Target, a Ner winged helix-turn-helix DNA-binding domain-containing protein from Methylobrevis pamukkalensis: MVDMQTKTLTPQIPEKPAERRAWIKFQLELRGTTFTGLAAELGVTLQAVSNTAFGRPNNRVEARLAQEIGVPQAALFSEHFDSNGQRIRALSARRRHVTPSTPTHNVEFPEAC

Starting antibody Fv: VH: QVQLKQSDAELVKPGASVKISCKASGYSSTYYFLHWVKQKPEQGLDWIGYIQLDDGTTKYNEKFKDKVTLTADKSSSTASMHLNSLTSEDSAVYFCKRRYRGLDYWGQGTTLTVSS VL: DILMTQSHKFMSTSVGDRVSITCKASQDVGNFVAWYQQKPGRSPKVLIYSMNQRQTGVPDRFTGSGSGTDFTLTISNVQSEDLTDYFCQQDLQLPLTFGVGTKLELK

In silico complex, binder last:
Amino acid sequence: MVDMQTKTLTPQIPEKPAERRAWIKFQLELRGTTFTGLAAELGVTLQAVSNTAFGRPNNRVEARLAQEIGVPQAALFSEHFDSNGQRIRALSARRRHVTPSTPTHNVEFPEAC
Amino acid sequence: QVQLKQSDAELVKPGASVKISCKASGYSSTYYFLHWVKQKPEQGLDWIGYIQLDDGTTKYNEKFKDKVTLTADKSSSTASMHLNSLTSEDSAVYFCKRRYRGLDYWGQGTTLTVSS
Amino acid sequence: DILMTQSHKFMSTSVGDRVSITCKASQDVGNFVAWYQQKPGRSPKVLIYSMNQRQTGVPDRFTGSGSGTDFTLTISNVQSEDLTDYFCQQDLQLPLTFGVGTKLELK
Repeated sequence: MVDMQTKTLTPQIPEKPAERRAWIKFQLELRGTTFTGLAAELGVTLQAVSNTAFGRPNNRVEARLAQEIGVPQAALFSEHFDSNGQRIRALSARRRHVTPSTPTHNVEFPEAC
Repeated sequence: QVQLKQSDAELVKPGASVKISCKASGYSSTYYFLHWVKQKPEQGLDWIGYIQLDDGTTKYNEKFKDKVTLTADKSSSTASMHLNSLTSEDSAVYFCKRRYRGLDYWGQGTTLTVSS
Repeated sequence: DILMTQSHKFMSTSVGDRVSITCKASQDVGNFVAWYQQKPGRSPKVLIYSMNQRQTGVPDRFTGSGSGTDFTLTISNVQSEDLTDYFCQQDLQLPLTFGVGTKLELK
């Protein structure tokens, strides 16, 4: 259950991808940085940062965007997290496998790139 | 580390214009917004506006838009604030500020005195 | 414009005390509040951002709290170097706006 105080302190973040990206860009400007600036600091392309702000899954870039703005990552990119706050990972379309009797909690699937 | 160096204090007459500069050193990228803030002695801070160092994109607080013009020269990593038609109300300390790697960096401030 | 109001321009305290400086926003600003410290003749220094996140290098005795429109900077175990000016800022929307400040003085 989310703390009522924590819930009321989370700003209303736009849900539509284009509006959310514009809002993120605006929040960065208020704080003195840019998508290009963050891309350089993270060692990724501008396109990676801009696409992540639009909603493309990228855990590392999402975390940095959320940190810069000062909101929880799961609040900023809620579609990437389930109701328990766990990150939703896409199943690789190239690989499916039947895991025998032991669940593998550490099995990673490639992110869409 | 990033350092912001502002131009020296100015003493000017009413009606004149002045340019205050802010030069970045210790950082090669120009992909950031430089904010400008006014502080009158023992009073609060007023946000003036910002300029994007690389492409010159600006945004102004409405109360300053007819007083202030912001410019940037990315080749020298220098931003400038031009204040026109000076009055005693413009006497203040002016700061430039940027954010880098999660930290705020402030210039040392430039004191403007408009003598009546 | 969002008005940030610090109701006390001056507050008296003693070294070792706990003091709370308040700030009220004229509308809901969520957690988009920062707290600054400014010593005489110096540039402002951010202490708290996003309402309750301590900036790197800021001592644990500085804490931020609040709810939507009412925000508090609390200094526990006040030190002599803490006897200076503090002001809040909202960074939800433009124009960015600041409180007029609270000077913390020796009782």

Antibody residues are marked heavy or light and numbered sequentially along each chain; all others belong to the target. Every structure and outcome here reflects a computed view of the interface, not a measurement.

The site centered on a helix bearing Glu29, Leu30 and Arg31, and the following loop, Gly32 to Thr34. The heavy chain covered this stretch and reached Glu41 and Glu68. Light Asp91 paired with Arg31, while light Phe32 lay against a nonpolar patch of Pro11, Trp23, Ile69 and Val71.

## Mutant 1

Heavy Phe33Tyr (CDR-H1) with heavy Arg101Ser (CDR-H3) gave a large gain in predicted affinity. The tyrosine kept the old ring's packing and backbone hydrogen bond to Gly32, added contact with Thr33, and hydrogen-bonded to Glu29, as its new hydroxyl allowed. The serine gave up the arginine's packing on Glu41 but retained the backbone bond to it. Their separate shares were unknown, and both entered the baseline.

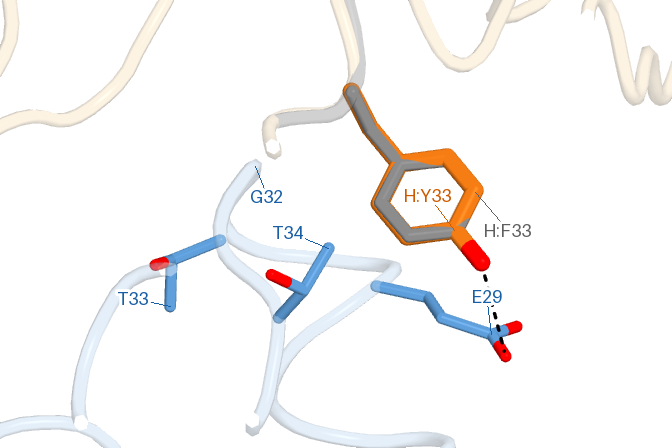
Heavy Phe33Tyr beside Glu29, Gly32, Thr33 and Thr34, with the old side chain gray, the new one orange and target residues blue. Here and below, any dashes link polar atoms that lie close in one sampled model; a bond that most other predictions lack is treated as absent in the text.

## Mutant 2

Carrying heavy Tyr31Gly (CDR-H1) and light Gly30Tyr (CDR-L1), the antibody was about unchanged in predicted binding. The glycine lost the packing on Thr36 but still bonded to Thr34 through its backbone, and heavy Tyr32 picked up Thr33 and Gly37. The new light tyrosine lay along Leu9, Thr10 and Pro11. Gains and losses may have cancelled, and the baseline stayed.

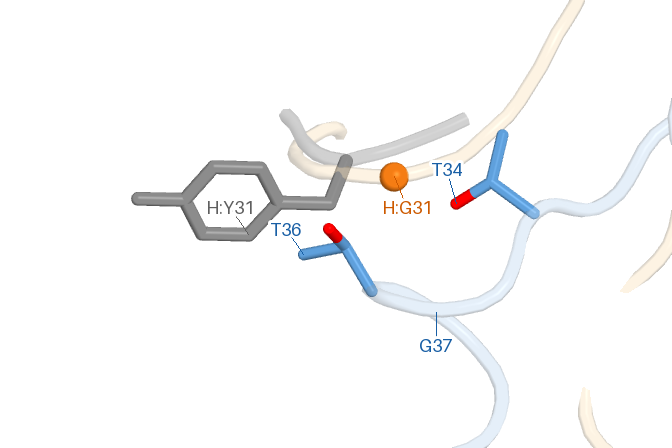
Heavy Tyr31Gly near Thr34, Thr36 and Gly37.

## Mutant 3

With light Gly30Tyr applied alone, modelled binding was reduced. The ring packed on Thr10 and Pro11, where glycine had no steady contact, but hydrogen bonds from heavy His35 to Leu30 and light Leu92 to Gln27 disappeared. Extra contact at the edge seemed to come at the central helix's expense. The substitution was dropped.

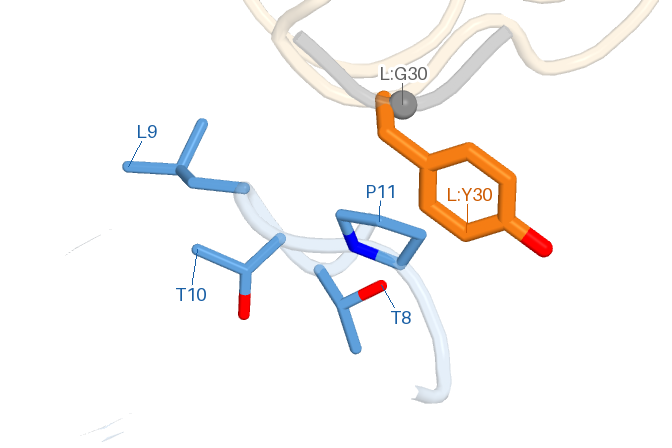
Light Gly30Tyr beside Thr8, Leu9, Thr10 and Pro11.

## Mutant 4

When heavy Tyr32Phe and heavy Tyr33Lys were introduced into CDR-H1, predicted binding was greatly weakened. No reliable pose emerged, and neither was kept. Heavy Tyr32 had only grazed the target, whereas heavy Tyr33 had covered Glu29 and Gly32 to Thr34. A flexible lysine was plausibly a poor replacement for that flat ring, even beside a glutamate, though it was not tested alone.

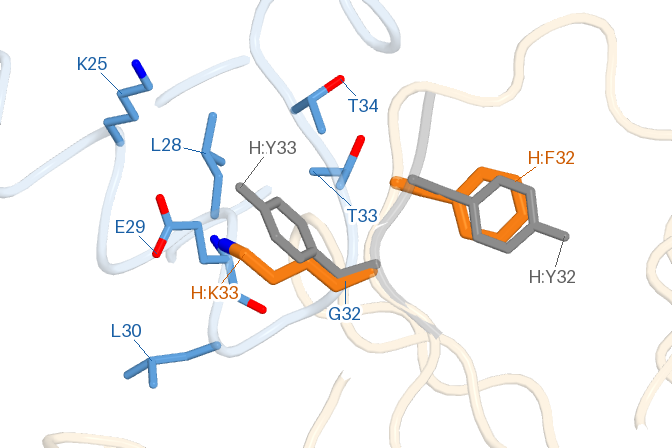
Heavy Tyr32Phe and Tyr33Lys, laid onto the baseline pose, near Glu29, Gly32 and Thr34.

## Mutant 5

Heavy His35Phe (CDR-H1) and heavy Arg99Thr (CDR-H3) were evaluated together, and the result was a far looser predicted binder. Phenylalanine still packed on Leu30 but could not reproduce histidine's hydrogen bonds to the Glu29 and Leu30 backbone. The short, neutral threonine lost the salt bridge to Glu68. The pose moved, and either loss could have contributed. The pair was discarded.

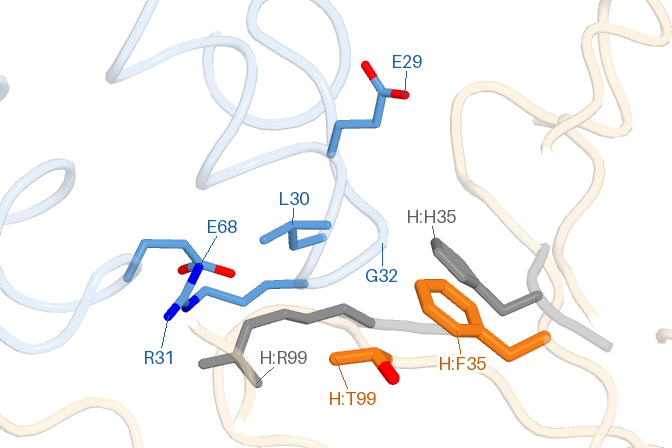
Heavy His35Phe and Arg99Thr among Glu29, Leu30, Arg31, Gly32 and Glu68.

## Mutant 6

After heavy Tyr100Ser (CDR-H3) and light Asp91Ser (CDR-L3), the complex was expected to form much less readily. The substitutions removed a ring that had rested on Glu41 and the carboxylate paired with Arg31. Without a dependable model of the complex, the cause remained open and the baseline stood.

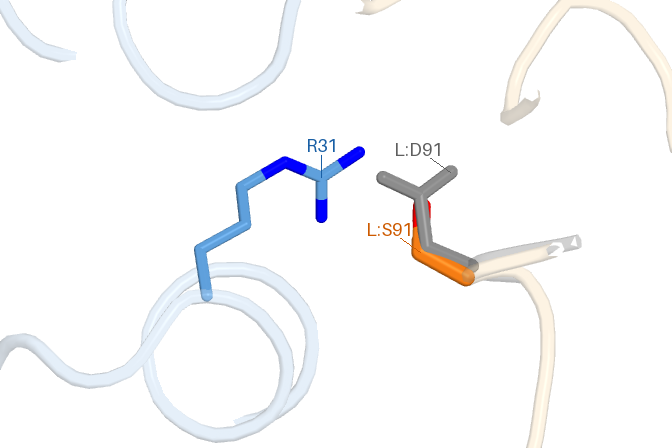
Light Asp91Ser beside Arg31.

## Mutant 7

Heavy Gln52Asp (CDR-H2), with heavy Tyr100Gly and heavy Asp104Glu (CDR-H3), brought a large loss in predicted affinity. The antibody could not be placed with confidence, and none was retained. The glutamine and aspartate had merely brushed Thr34 and Arg31, respectively. Glycine removed the ring on Glu41 and may have loosened the loop, but its effect was not isolated.

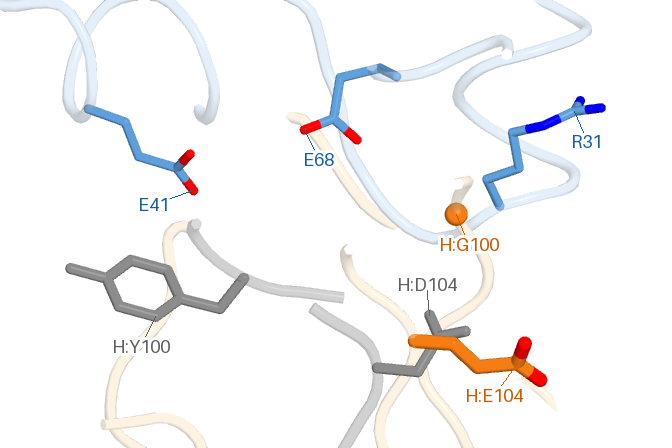
Heavy Tyr100Gly and Asp104Glu, laid onto the baseline pose, near Arg31, Glu41 and Glu68.

## Mutant 8

Carrying heavy Gly102Leu in CDR-H3, the antibody was improved in predicted binding. Glycine had scarcely reached Arg64 and Glu68; leucine packed against both and against Gln67. These polar helix residues have aliphatic stems, which probably gave leucine a surface to cover without displacing other contacts. It joined the baseline.

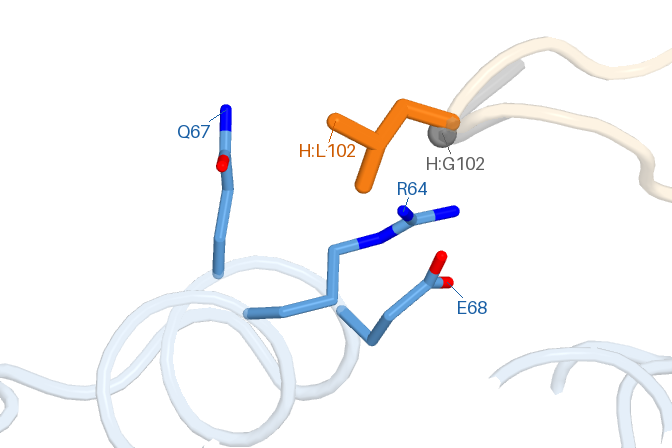
Heavy Gly102Leu against Arg64, Gln67 and Glu68.

## Mutant 9

With light Leu96Phe applied in CDR-L3, modelled binding was sharply reduced. The ring packed on Leu30, which the leucine had only skimmed, but the pose shifted and heavy His35 lost its packing and backbone-directed hydrogen bonds. The larger side chain apparently crowded the histidine off the helix, and it was not kept.

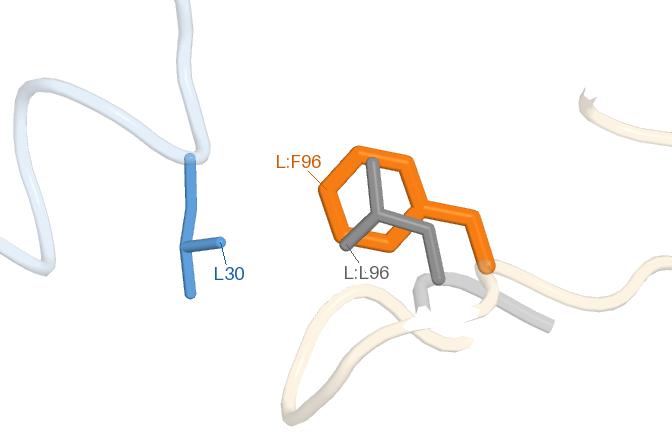
Light Leu96Phe beside Leu30.

## Mutant 10

When heavy Lys97Leu (CDR-H3), light Asp28His (CDR-L1) and light Asp91His (CDR-L3) were introduced, predicted binding was much weakened. The leucine lost the lysine's faint contact with Arg31. Light His28 moved to Lys7, abandoning Leu9 and Thr10, and light His91 made a hydrogen bond to Arg31 in place of the salt bridge. No one change could be singled out, and the baseline remained.

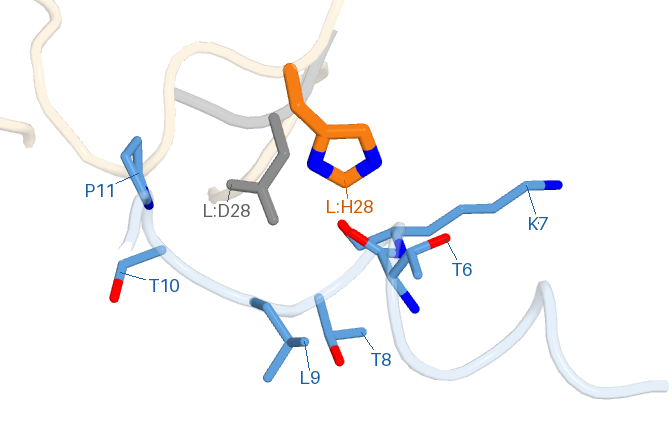
Light Asp28His along the target segment from Thr6 to Pro11.

## Mutant 11

Heavy Tyr100Gln (CDR-H3), light Phe32Trp (CDR-L1) and light Asp91His were evaluated together, and the result was a tighter predicted binder. In a shifted pose, the tryptophan kept Pro11, Trp23 and Val71, traded Ile69 for Ile13, and hydrogen-bonded to the Pro11 backbone. An indole offers both a wider face and an NH donor, which plausibly suited this patch, though it was not tested alone.

The glutamine hardly met Glu41, and the histidine gave up the Arg31 salt bridge, so neither old contact was indispensable here. Heavy Lys97 now bonded to the Arg31 backbone, while heavy Arg99 came close to that residue's like charge. All three substitutions were carried forward.

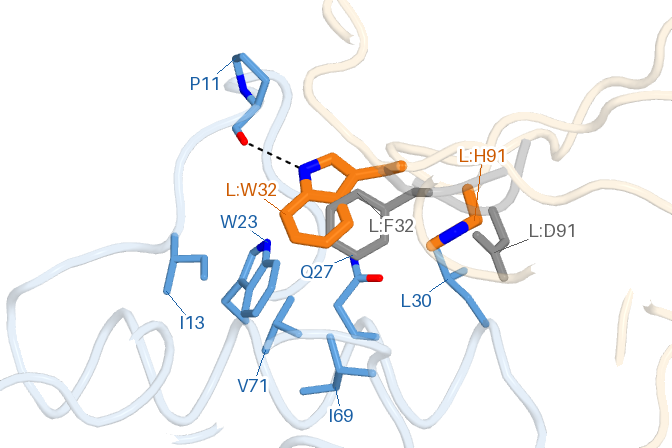
Light Phe32Trp and Asp91His among Pro11, Ile13, Trp23, Gln27, Leu30, Ile69 and Val71.

## Mutant 12

After heavy Thr57Ser (CDR-H2), light Gly30Tyr and light Leu92Ala (CDR-L3), the complex was expected to form far less readily. The heavy position had no steady contact either way. The tyrosine spread over Leu9 to Pro11, the alanine lost leucine's packing on Pro11, and light Trp32 lost its hydrogen bond as the pose moved. Disruption around Pro11 was a likely cause, and the set was dropped.

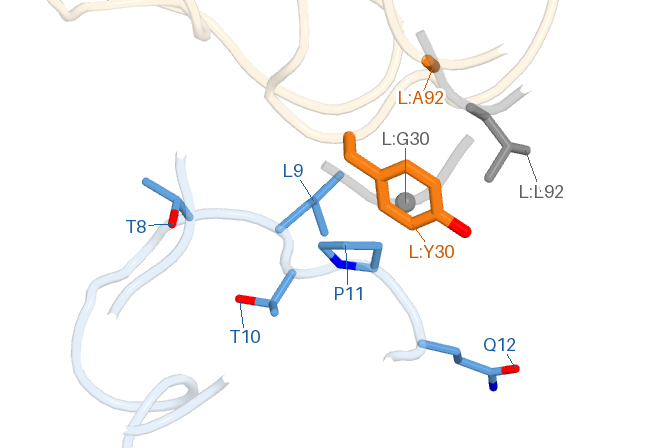
Light Gly30Tyr and Leu92Ala near Thr8, Leu9, Thr10, Pro11 and Gln12.

## Mutant 13

Light Gly30Tyr with light Leu96Phe produced a large loss in predicted affinity. The rings packed on Thr10 and Pro11 and on Leu30, respectively, but the pose changed. Heavy His35 again lost its bond to Glu29 and packing on Leu30, echoing the crowding inferred in mutant 9. Neither was adopted.

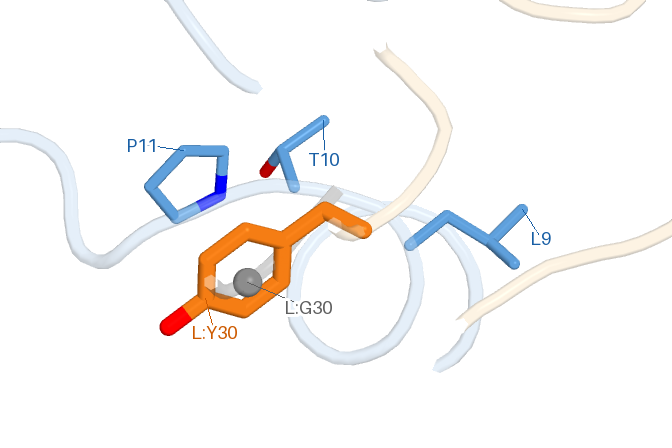
Light Gly30Tyr beside Leu9, Thr10 and Pro11.

## Mutant 14

Carrying only light Gly30Tyr on the updated baseline, the antibody was severely impaired in predicted binding. The tyrosine just grazed Thr8 to Pro11. In the altered pose, light Trp32 lost Ile13 and its bond to Pro11, and light Leu92 also left Pro11. Bulk here seemed to unseat more useful neighbors, so the glycine stayed.

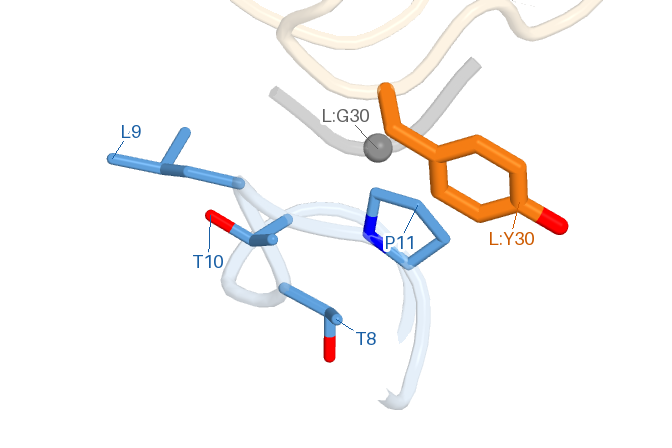
Light Gly30Tyr near Thr8, Leu9, Thr10 and Pro11.

## Mutant 15

With heavy Tyr31Gly and light Gly30Tyr applied, modelled binding was greatly reduced. The glycine kept backbone bonding to Thr34 but shed Thr36 and Gly37. The tyrosine turned to Gln12, and light Trp32 and light Leu92 suffered the same losses as in mutant 14. This pair had been neutral in mutant 2, so its cost probably depended on the arrangement acquired since. It was not retained.

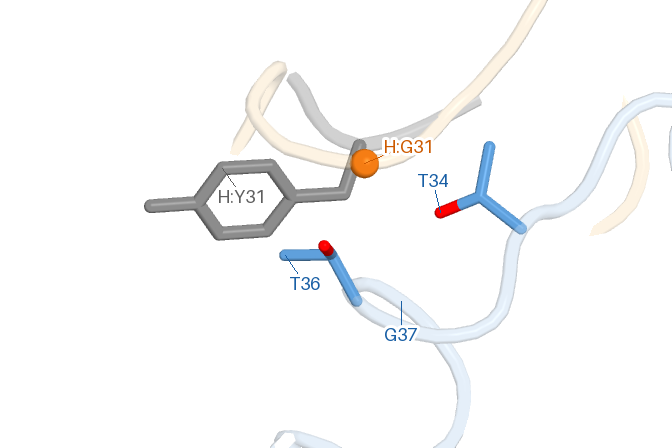
Heavy Tyr31Gly beside Thr34, Thr36 and Gly37.

## Mutant 16

When heavy Tyr33Phe, heavy Ser101Thr and light Tyr49Ala were introduced, predicted binding was strongly weakened. Both heavy positions kept their contacts; heavy Tyr33 had already lacked its Glu29 hydrogen bond in this baseline. The alanine, a framework substitution, removed packing on Arg31 and Ile69, and light Trp32 lost its bond to Pro11. The contacts pointed toward the missing framework ring without proving it responsible. The baseline was unchanged.

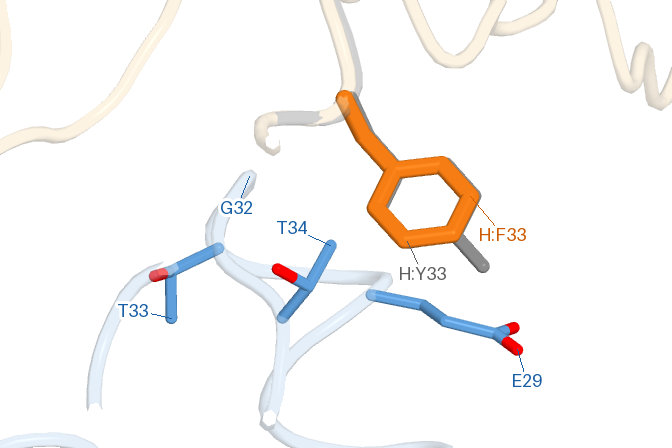
Heavy Tyr33Phe beside Glu29, Gly32, Thr33 and Thr34.

## Final design

Mutant 11 was the best overall, with a confidently modelled interface and far better predicted binding than the start. It carried heavy Phe33Tyr, Tyr100Gln, Arg101Ser and Gly102Leu, and light Phe32Trp and Asp91His.

Final sequence: VH: QVQLKQSDAELVKPGASVKISCKASGYSSTYYYLHWVKQKPEQGLDWIGYIQLDDGTTKYNEKFKDKVTLTADKSSSTASMHLNSLTSEDSAVYFCKRRQSLLDYWGQGTTLTVSS VL: DILMTQSHKFMSTSVGDRVSITCKASQDVGNWVAWYQQKPGRSPKVLIYSMNQRQTGVPDRFTGSGSGTDFTLTISNVQSEDLTDYFCQQHLQLPLTFGVGTKLELK

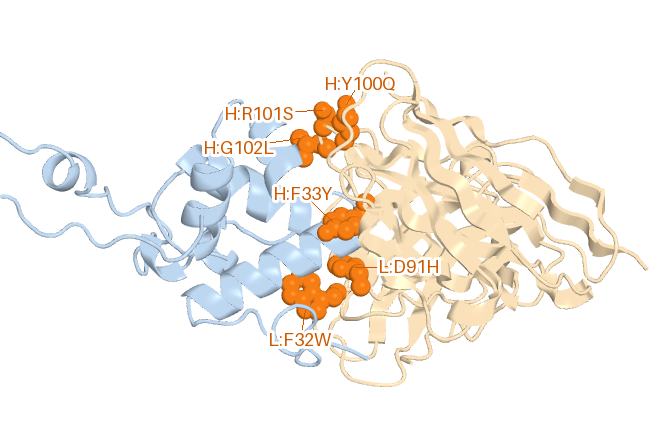
The final complex, with the target pale blue, the antibody pale orange and side chains that differ from the start as orange spheres.

## What the predictions favored

At the center, the predictions favored an aromatic ring at heavy 33 over Glu29 and the Gly32 loop, hydrogen bonding from heavy His35 to the Glu29 and Leu30 backbone, and heavy Arg99 paired with Glu68. Leucine at heavy 102, covering Arg64 and Gln67, was the only gain traced to a single substitution. Heavy 101 reached Glu41 through its backbone, and serine sufficed.

On the light chain, the preferred design had tryptophan at 32 in the Pro11, Ile13 and Trp23 patch, leucine at 92 on Pro11, tyrosine at 49 against Arg31 and Ile69, and leucines at 94 and 96 around Leu30. A salt bridge to Arg31 was optional in that setting.

The clearest things to avoid were phenylalanine at light 96 and tyrosine at light 30, where added bulk appeared to displace established contacts. Combinations that stripped heavy 33 or light 49 of its ring, or removed heavy His35 and Arg99 together, were also strongly disfavored.